The target is a recombinase domain-containing protein from Eubacteriales. Its binding site combines an aromatic patch, the polar side chains along its rim, and nearby strands and loops bearing acidic residues.

Target sequence: MGVPYGYYIAPNGHVAIDQEKANIVRMIYQQYLSGMSLGGIADFLFKSNIPSPKGKDRWTQPVLSNLLSNQKYIGYIVGFDDFFLVQGEKSRRSNIDEDTHQRKATRYNSQSVLSGLLVCAECGHNYRRITRPSGEIVWRCANRVEHGKKFCQHSPSISEDRIKEVLCEKLGLSTFDGDEIKNKVDVILVQSDGSLQIELQCAEHFEMLSN

The starting design is a 75-residue minibinder with two helices: NREEELEEAYEELRRFIREFQRFFMELRAELFNSGDPEVQRELDREMEVTIRAIGIMMKLLRELRRMIREARRRQ

Here is the predicted structure of the unmutated complex.
Amino acid sequence: MGVPYGYYIAPNGHVAIDQEKANIVRMIYQQYLSGMSLGGIADFLFKSNIPSPKGKDRWTQPVLSNLLSNQKYIGYIVGFDDFFLVQGEKSRRSNIDEDTHQRKATRYNSQSVLSGLLVCAECGHNYRRITRPSGEIVWRCANRVEHGKKFCQHSPSISEDRIKEVLCEKLGLSTFDGDEIKNKVDVILVQSDGSLQIELQCAEHFEMLSN
Amino acid sequence: NREEELEEAYEELRRFIREFQRFFMELRAELFNSGDPEVQRELDREMEVTIRAIGIMMKLLRELRRMIREARRRQ
Repeated sequence: MGVPYGYYIAPNGHVAIDQEKANIVRMIYQQYLSGMSLGGIADFLFKSNIPSPKGKDRWTQPVLSNLLSNQKYIGYIVGFDDFFLVQGEKSRRSNIDEDTHQRKATRYNSQSVLSGLLVCAECGHNYRRITRPSGEIVWRCANRVEHGKKFCQHSPSISEDRIKEVLCEKLGLSTFDGDEIKNKVDVILVQSDGSLQIELQCAEHFEMLSN
Repeated sequence: NREEELEEAYEELRRFIREFQRFFMELRAELFNSGDPEVQRELDREMEVTIRAIGIMMKLLRELRRMIREARRRQ
């Protein structure tokens, strides 16, 4: 009986991790999560002279897809969080690929993405987008705007540019990407000091249990 | 109070998820130690059920976190 790519059977008969191949598995997971297509990942592996599990020059997309859904990697080579993020991304791409081959009609601009994610840390209400007379776009706690200071005393106004900057920094993005934000961010808590606490989907780190 | 009850439920569900993760890891270790293909297929099926349950519980945990935030806004 064989074991999945990234593992091997040691001379003592136990399954062990092939660290070089395990790193390739981790890389494939991260490239997929970063937005690369299966074809793009296959091209990268080919150009990097990384042979397929069966020793071929090129990895195939079915092999990559099966690797990305293989539950035998969880807990030793990839974490639970990354595994579930990959399954969500596979489902998202299936819906897009099935409909139009692209995401042209479903463009997640900052207004649509942020309106559901920004939450006041004090009162728990959503933030609302406001255009100031200067043209500056800011976000304010809806509760404070509608009901006044006695219902939300310390919620800050925060600029959309600042929100985008913090999100890009947290997610390692060079520019705002509404699809990445929607897929990876669970909630953005706006603290009274103006800081943003970004909670990611699957934000609980369910580490390998050692106890 | 409502917030405290939700926080307690949240922590209980977290503990339950960790127990299921431990059980999953035990199933996988047994699968790797088995040489019998029929036993391996059964363990793989149990792993699939277990990982699906973990995924559902993680979604519930996110809903509990949202409910806790909502409860806090009423204080």

All structures and binding changes here come from computation, and none has been observed experimentally. Each mutant is built from, and compared with, the best design so far, called the reference. Mutations and headings refer to binder positions.

## Position 51

What does p.Ile51Leu do? The mutant is predicted to bind better and becomes the reference. On the second helix, leucine keeps isoleucine's contacts with target Ile74, Phe80 and Phe84 and adds Phe83, so its different branching may fit this hydrophobic patch more closely.

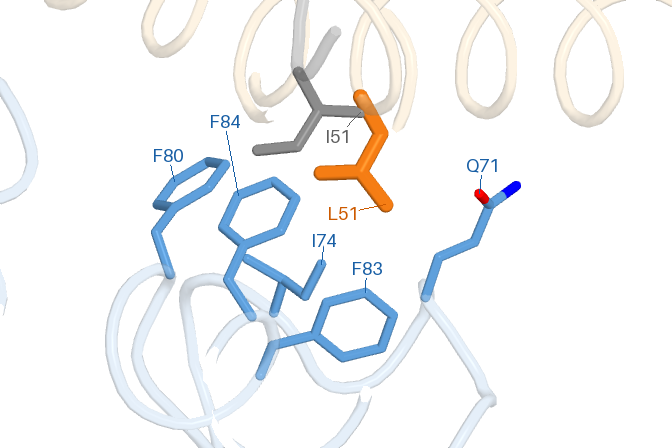
p.Ile51Leu (old side chain gray, new orange) with target Ile74, Phe80, Phe83 and Phe84 (blue). These views use one predicted model apiece and draw its polar contacts as dashes; the text follows the consensus of the predictions, so the two can differ.

## Position 32

How does p.Phe32Leu fare? It is predicted to be deleterious. This first-helix side chain still meets target Val15 but loses Tyr7, suggesting that the ring's reach matters. Binder Asp44 also loses its hydrogen bonds to target Gln71.

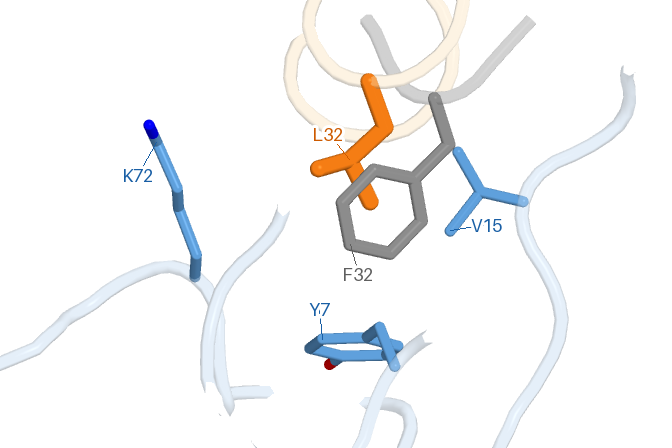
p.Phe32Leu with target Tyr7, Val15 and Lys72.

## Positions 28, 33 and 48

What follows from p.Arg28Asp, p.Asn33Glu and p.Glu48Leu? The mutant is predicted to bind far worse. Binder Arg28 hydrogen-bonds to target Tyr7 and the Lys72 backbone, whereas the shorter aspartate bonds only to Tyr76, and neighbouring packing is lost. The other two positions make little contact, though their share cannot be separated.

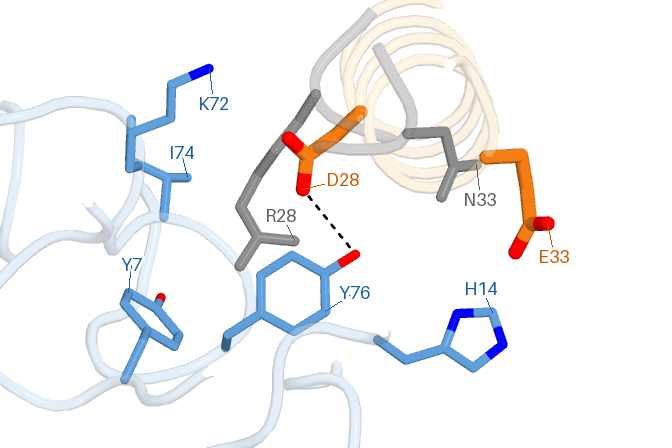
p.Arg28Asp and p.Asn33Glu with target Tyr7, His14, Lys72 and Tyr76.

## Positions 40 and 66

What about p.Gln40Asn with p.Arg66Leu? The pair is predicted to be deleterious. Leucine removes a positive charge near target Lys182 but finds no stable partner, while the shorter asparagine loses target Met1. Binder Asp44's hydrogen bonds to target Gln71 also disappear, perhaps outweighing any relief from repulsion.

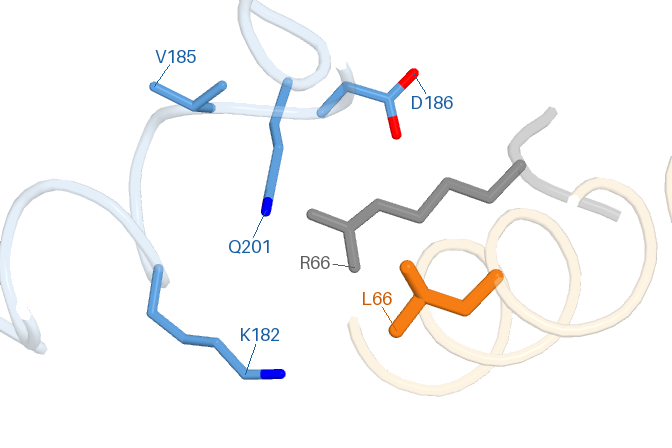
p.Arg66Leu with target Lys182, Val185 and Asp186.

## Positions 31, 32 and 73

How do p.Leu31Trp, p.Phe32Ile and p.Arg73Thr combine? They are predicted to be strongly deleterious. The original residues rest against target Lys72, Tyr7 with Val15, and Gly124, respectively. The mutant cannot be placed reliably, so its contacts offer no explanation.

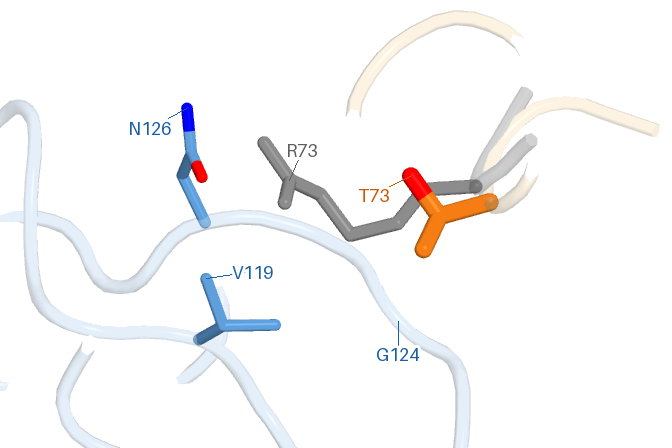
p.Arg73Thr, overlaid on the reference pose, with target Val119, Gly124 and Asn126.

## Positions 21 and 55

What comes of p.Gln21Glu and p.Gly55Tyr? The combination is predicted to be neutral and is not kept. Glutamate retains target Phe80 but loses Phe206, while tyrosine lies against Phe84, which glycine hardly reaches. The binder shifts and its Arg69 loses a salt bridge to target Asp186, so gains and losses may cancel.

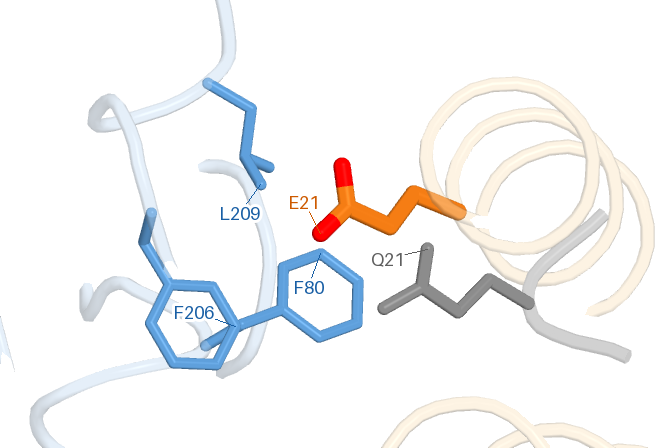
p.Gln21Glu with target Phe80, Phe206 and Leu209.

## Positions 48, 52 and 55

What do p.Glu48Thr, p.Arg52Gln and p.Gly55Phe do? This mutant is predicted to bind better, and all three carry forward. In a shifted pose, threonine hydrogen-bonds to target Gln71, glutamine meets Phe206, and phenylalanine touches Phe84, His205 and Phe206. Their predecessors scarcely engage the target, so any of them could contribute.

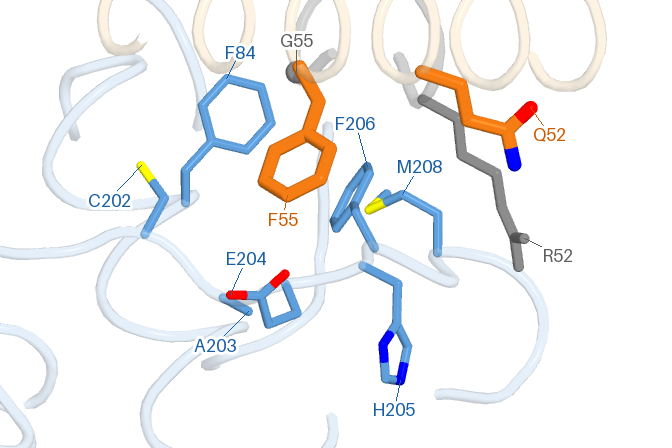
p.Gly55Phe and p.Arg52Gln with target Phe84, His205 and Phe206.

## Position 24

What is the effect of p.Phe24Arg? The mutant is predicted to bind far worse. The first-helix phenylalanine nestles against target Gln71, Ile74 and Phe80, and with arginine no dependable pose emerges. This largely nonpolar spot probably accommodates a charge poorly.

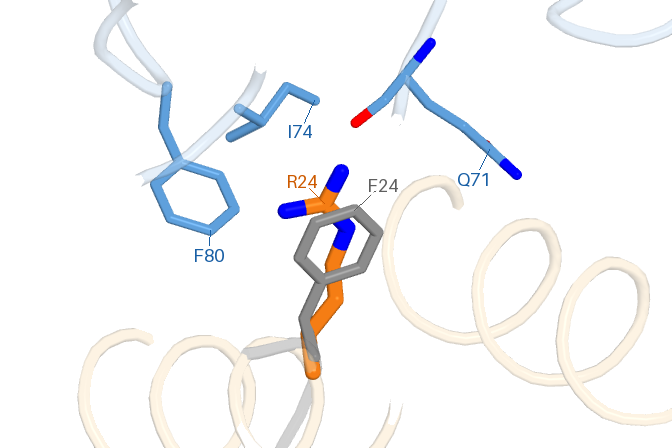
p.Phe24Arg, overlaid on the reference pose, with target Gln71, Ile74 and Phe80.

## Positions 28 and 31

How do p.Arg28Leu and p.Leu31Tyr fare? Together they are predicted to be beneficial and enter the reference. Leucine gives up arginine's hydrogen bonds but stays against target Lys72 and Tyr76, and tyrosine preserves the Lys72 contact at position 31. As the pose adjusts, binder Met25 gains target Ile74 and Phe80, and binder Phe32 gains target Tyr76. That packing may repay the lost bonds.

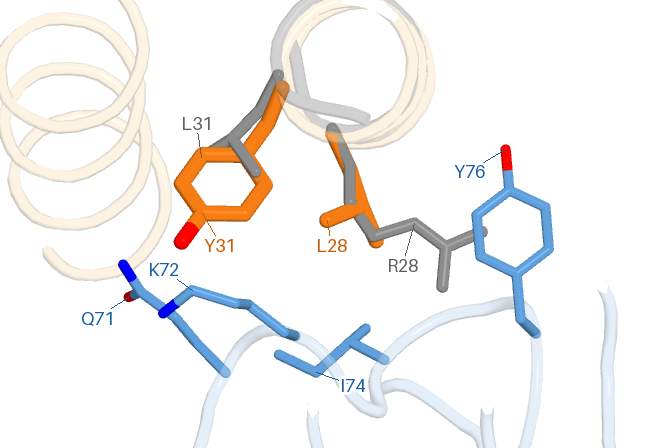
p.Arg28Leu and p.Leu31Tyr with target Lys72 and Tyr76, the old binder overlaid on the new pose.

## Positions 24, 44 and 48

What happens with p.Phe24His, p.Asp44Gln and p.Thr48Asp? The set is predicted to be strongly deleterious. Histidine keeps target Phe80 but loses Gln71 and Ile74. Glutamine drops position 44's bonds to target Gln71 and trades the Lys72 salt bridge for a hydrogen bond, while position 48 still bonds to Gln71. Both packing and polar losses plausibly contribute.

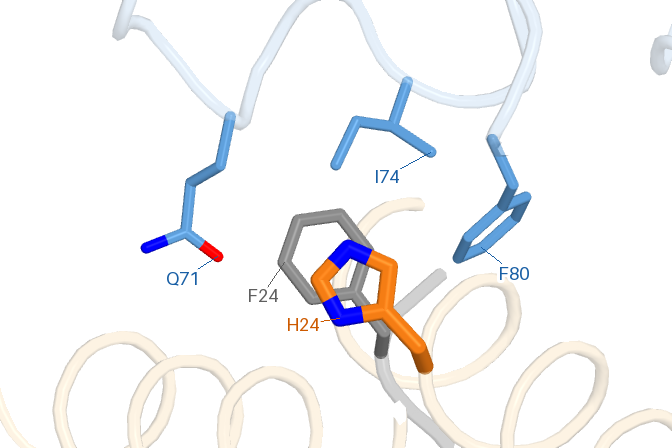
p.Phe24His with target Gln71, Ile74 and Phe80.

## Positions 24, 28 and 31

What about p.Phe24Tyr, p.Leu28Ile and p.Tyr31Asp? The mutant is predicted to bind far worse. Tyrosine keeps target Ile74 and Phe80 and hydrogen-bonds to the Gln71 backbone, isoleucine retains leucine's partners, and aspartate replaces packing against Lys72 with a salt bridge. Some neighbouring contacts change, but nothing clearly explains so large a drop.

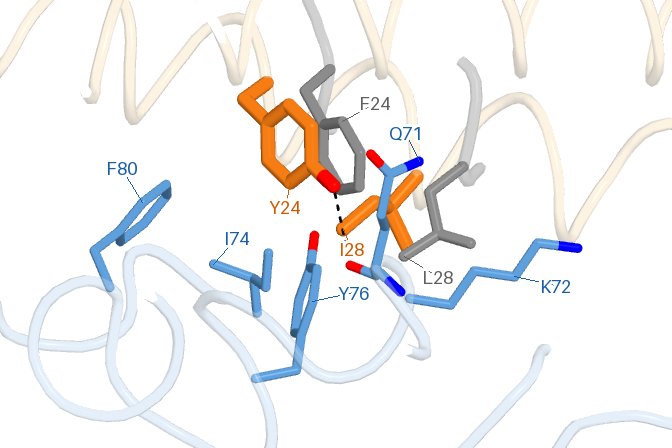
p.Phe24Tyr and p.Leu28Ile with target Gln71, Lys72, Ile74, Tyr76 and Phe80.

## Position 51 again

What does p.Leu51Arg do? It is predicted to be neutral, and leucine stays. Arginine loses target Phe80, keeps Ile74 and Phe83, and hydrogen-bonds to Gln71. Its hydrocarbon stem may stand in for leucine while its tip finds a polar partner.

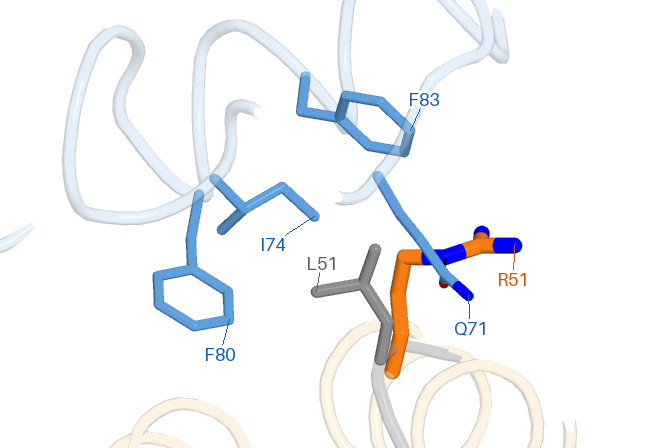
p.Leu51Arg with target Gln71, Ile74, Phe80 and Phe83.

## Positions 24, 65 and 66

How do p.Phe24Met, p.Arg65Tyr and p.Arg66Pro combine? The resulting design is predicted to bind worse. Of phenylalanine's partners, methionine holds only target Phe80, while tyrosine picks up target His205. Proline makes no lasting contact and may distort the second helix, leaving the cause ambiguous.

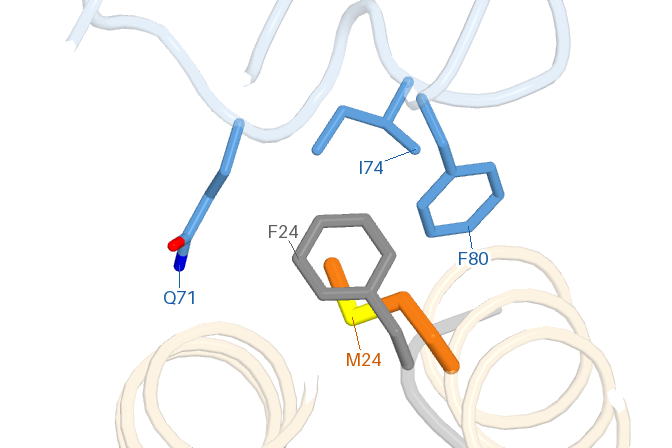
p.Phe24Met with target Gln71, Ile74 and Phe80.

## Positions 25 and 29

What follows from p.Met25Arg and p.Ala29Phe? These first-helix mutations are predicted to be deleterious together. Arginine loses methionine's contacts with target Ile74 and Phe80, and phenylalanine, like alanine, only grazes Tyr76. New polar contacts elsewhere apparently fail to offset the lost hydrophobic packing.

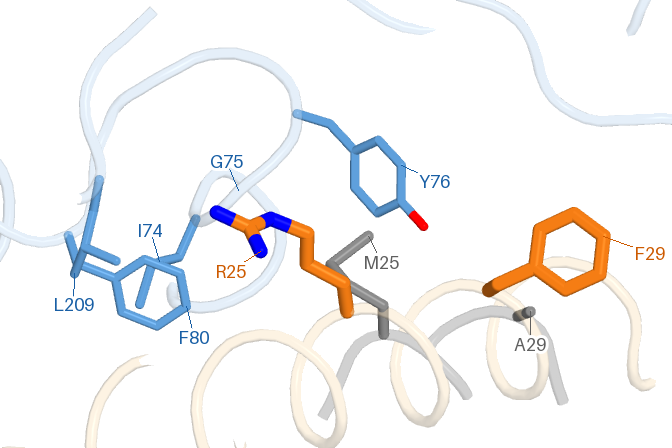
p.Met25Arg and p.Ala29Phe with target Ile74, Gly75, Tyr76 and Phe80.

## Positions 62 and 73

What comes of p.Arg62Asp and p.Arg73Tyr? The mutant is predicted to bind about as well, leaving the reference unchanged. Aspartate loses target Gln201, while tyrosine, in the binder's tail, gains Leu189 and a hydrogen bond to Glu199 on the target, possibly an even exchange.

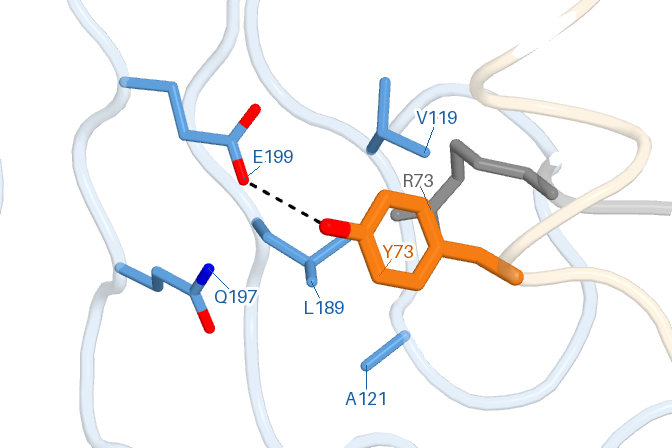
p.Arg73Tyr with target Val119, Leu189 and Glu199.

## Positions 51, 65 and 73

How do p.Leu51Ile, p.Arg65Leu and p.Arg73Leu fare? They are predicted to be neutral together and are set aside. Isoleucine loses target Phe83, position 65 remains marginal, and binder Leu73 reaches target Ala121. Either leucine's earlier advantage at 51 depends on context, or the accompanying mutations mask its loss.

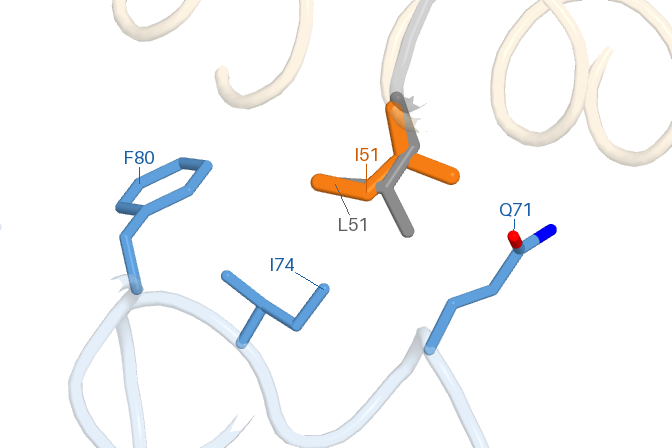
p.Leu51Ile with target Gln71, Ile74 and Phe80, the old binder overlaid on the new pose.

## Positions 31 and 55

What happens with p.Tyr31Glu and p.Phe55Leu? Binding is predicted to be about the same, so the reference stands. Glutamate swaps packing against target Lys72 for a salt bridge, and leucine keeps target Phe84 but loses Phe83. In the altered pose, binder Asp44 loses its own bridge to that lysine, so one ion pair may simply replace another.

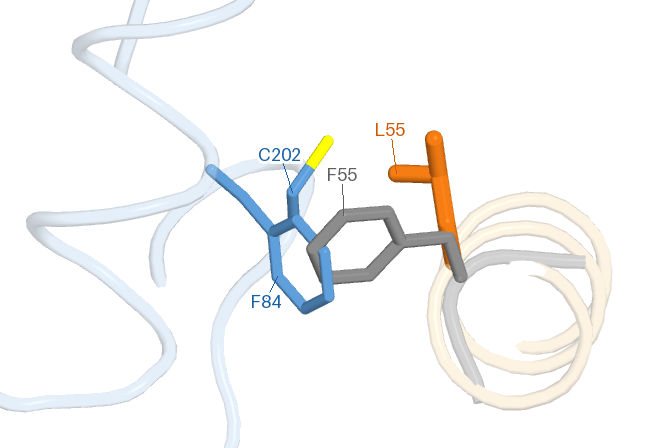
p.Phe55Leu with target Phe84 and Cys202, the old binder overlaid on the new pose.

## Positions 58 and 72

What do p.Met58Lys and p.Arg72Lys do? The mutant is predicted to bind better and becomes the reference. Binder Lys58 loses methionine's contact with target Phe206 but keeps Phe84 and forms a salt bridge with Asp81. Binder Lys72 merely brushes the target loop from Ala121 to Gly124. The bridge is a plausible cause, but the pose moves and neither mutation is tested alone.

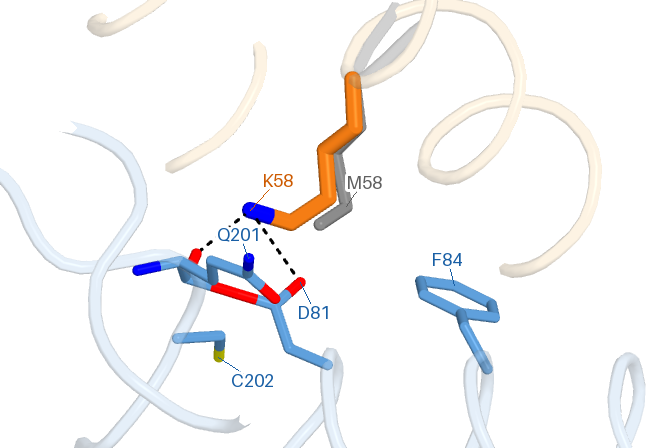
p.Met58Lys with target Asp81 and Phe84, the old binder overlaid on the new pose.

## What does this target want from a binder?

The best design overall is predicted to bind far better than the start, with a confidently modelled interface. It carries p.Arg28Leu, p.Leu31Tyr, p.Glu48Thr, p.Ile51Leu, p.Arg52Gln, p.Gly55Phe, p.Met58Lys and p.Arg72Lys.

Its sequence: NREEELEEAYEELRRFIREFQRFFMELLAEYFNSGDPEVQRELDREMTVTLQAIFIMKKLLRELRRMIREAKRRQ

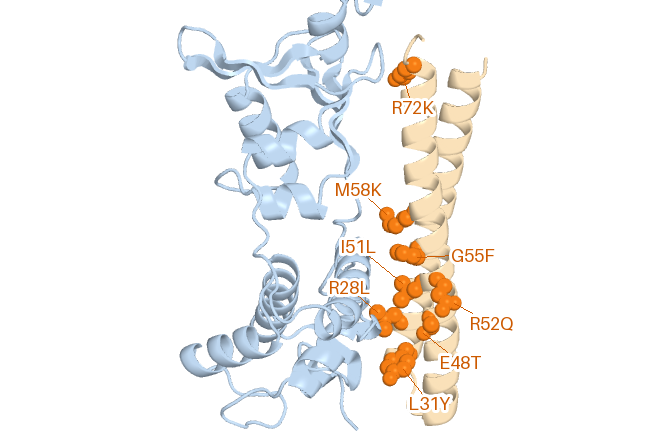
The final complex, with the target pale blue, the binder pale orange and mutated side chains as orange spheres.

The predictions favor hydrophobic cover for target Ile74, Tyr76, Phe80 and Phe84, supplied by binder Phe24, Met25 and Leu28 on one helix and Leu51, Ile54 and Phe55 on the other. Binder Tyr31 and Phe32 extend it to target Lys72 and Tyr7. At the rim, the favored design pairs binder Asp44 with target Gln71 and Lys72, binder Thr48 with target Gln71, and binder Lys58 with target Asp81.

They argue against leucine at binder position 32 and against replacing Phe24, since every mutant lacking it ranks lower, although only arginine is tested there alone. Arginine at 25 and aspartate at 28 are suspect on evidence from combined mutations. Position 51 is more forgiving, and an added hydrogen bond or salt bridge does not by itself ensure better predicted binding.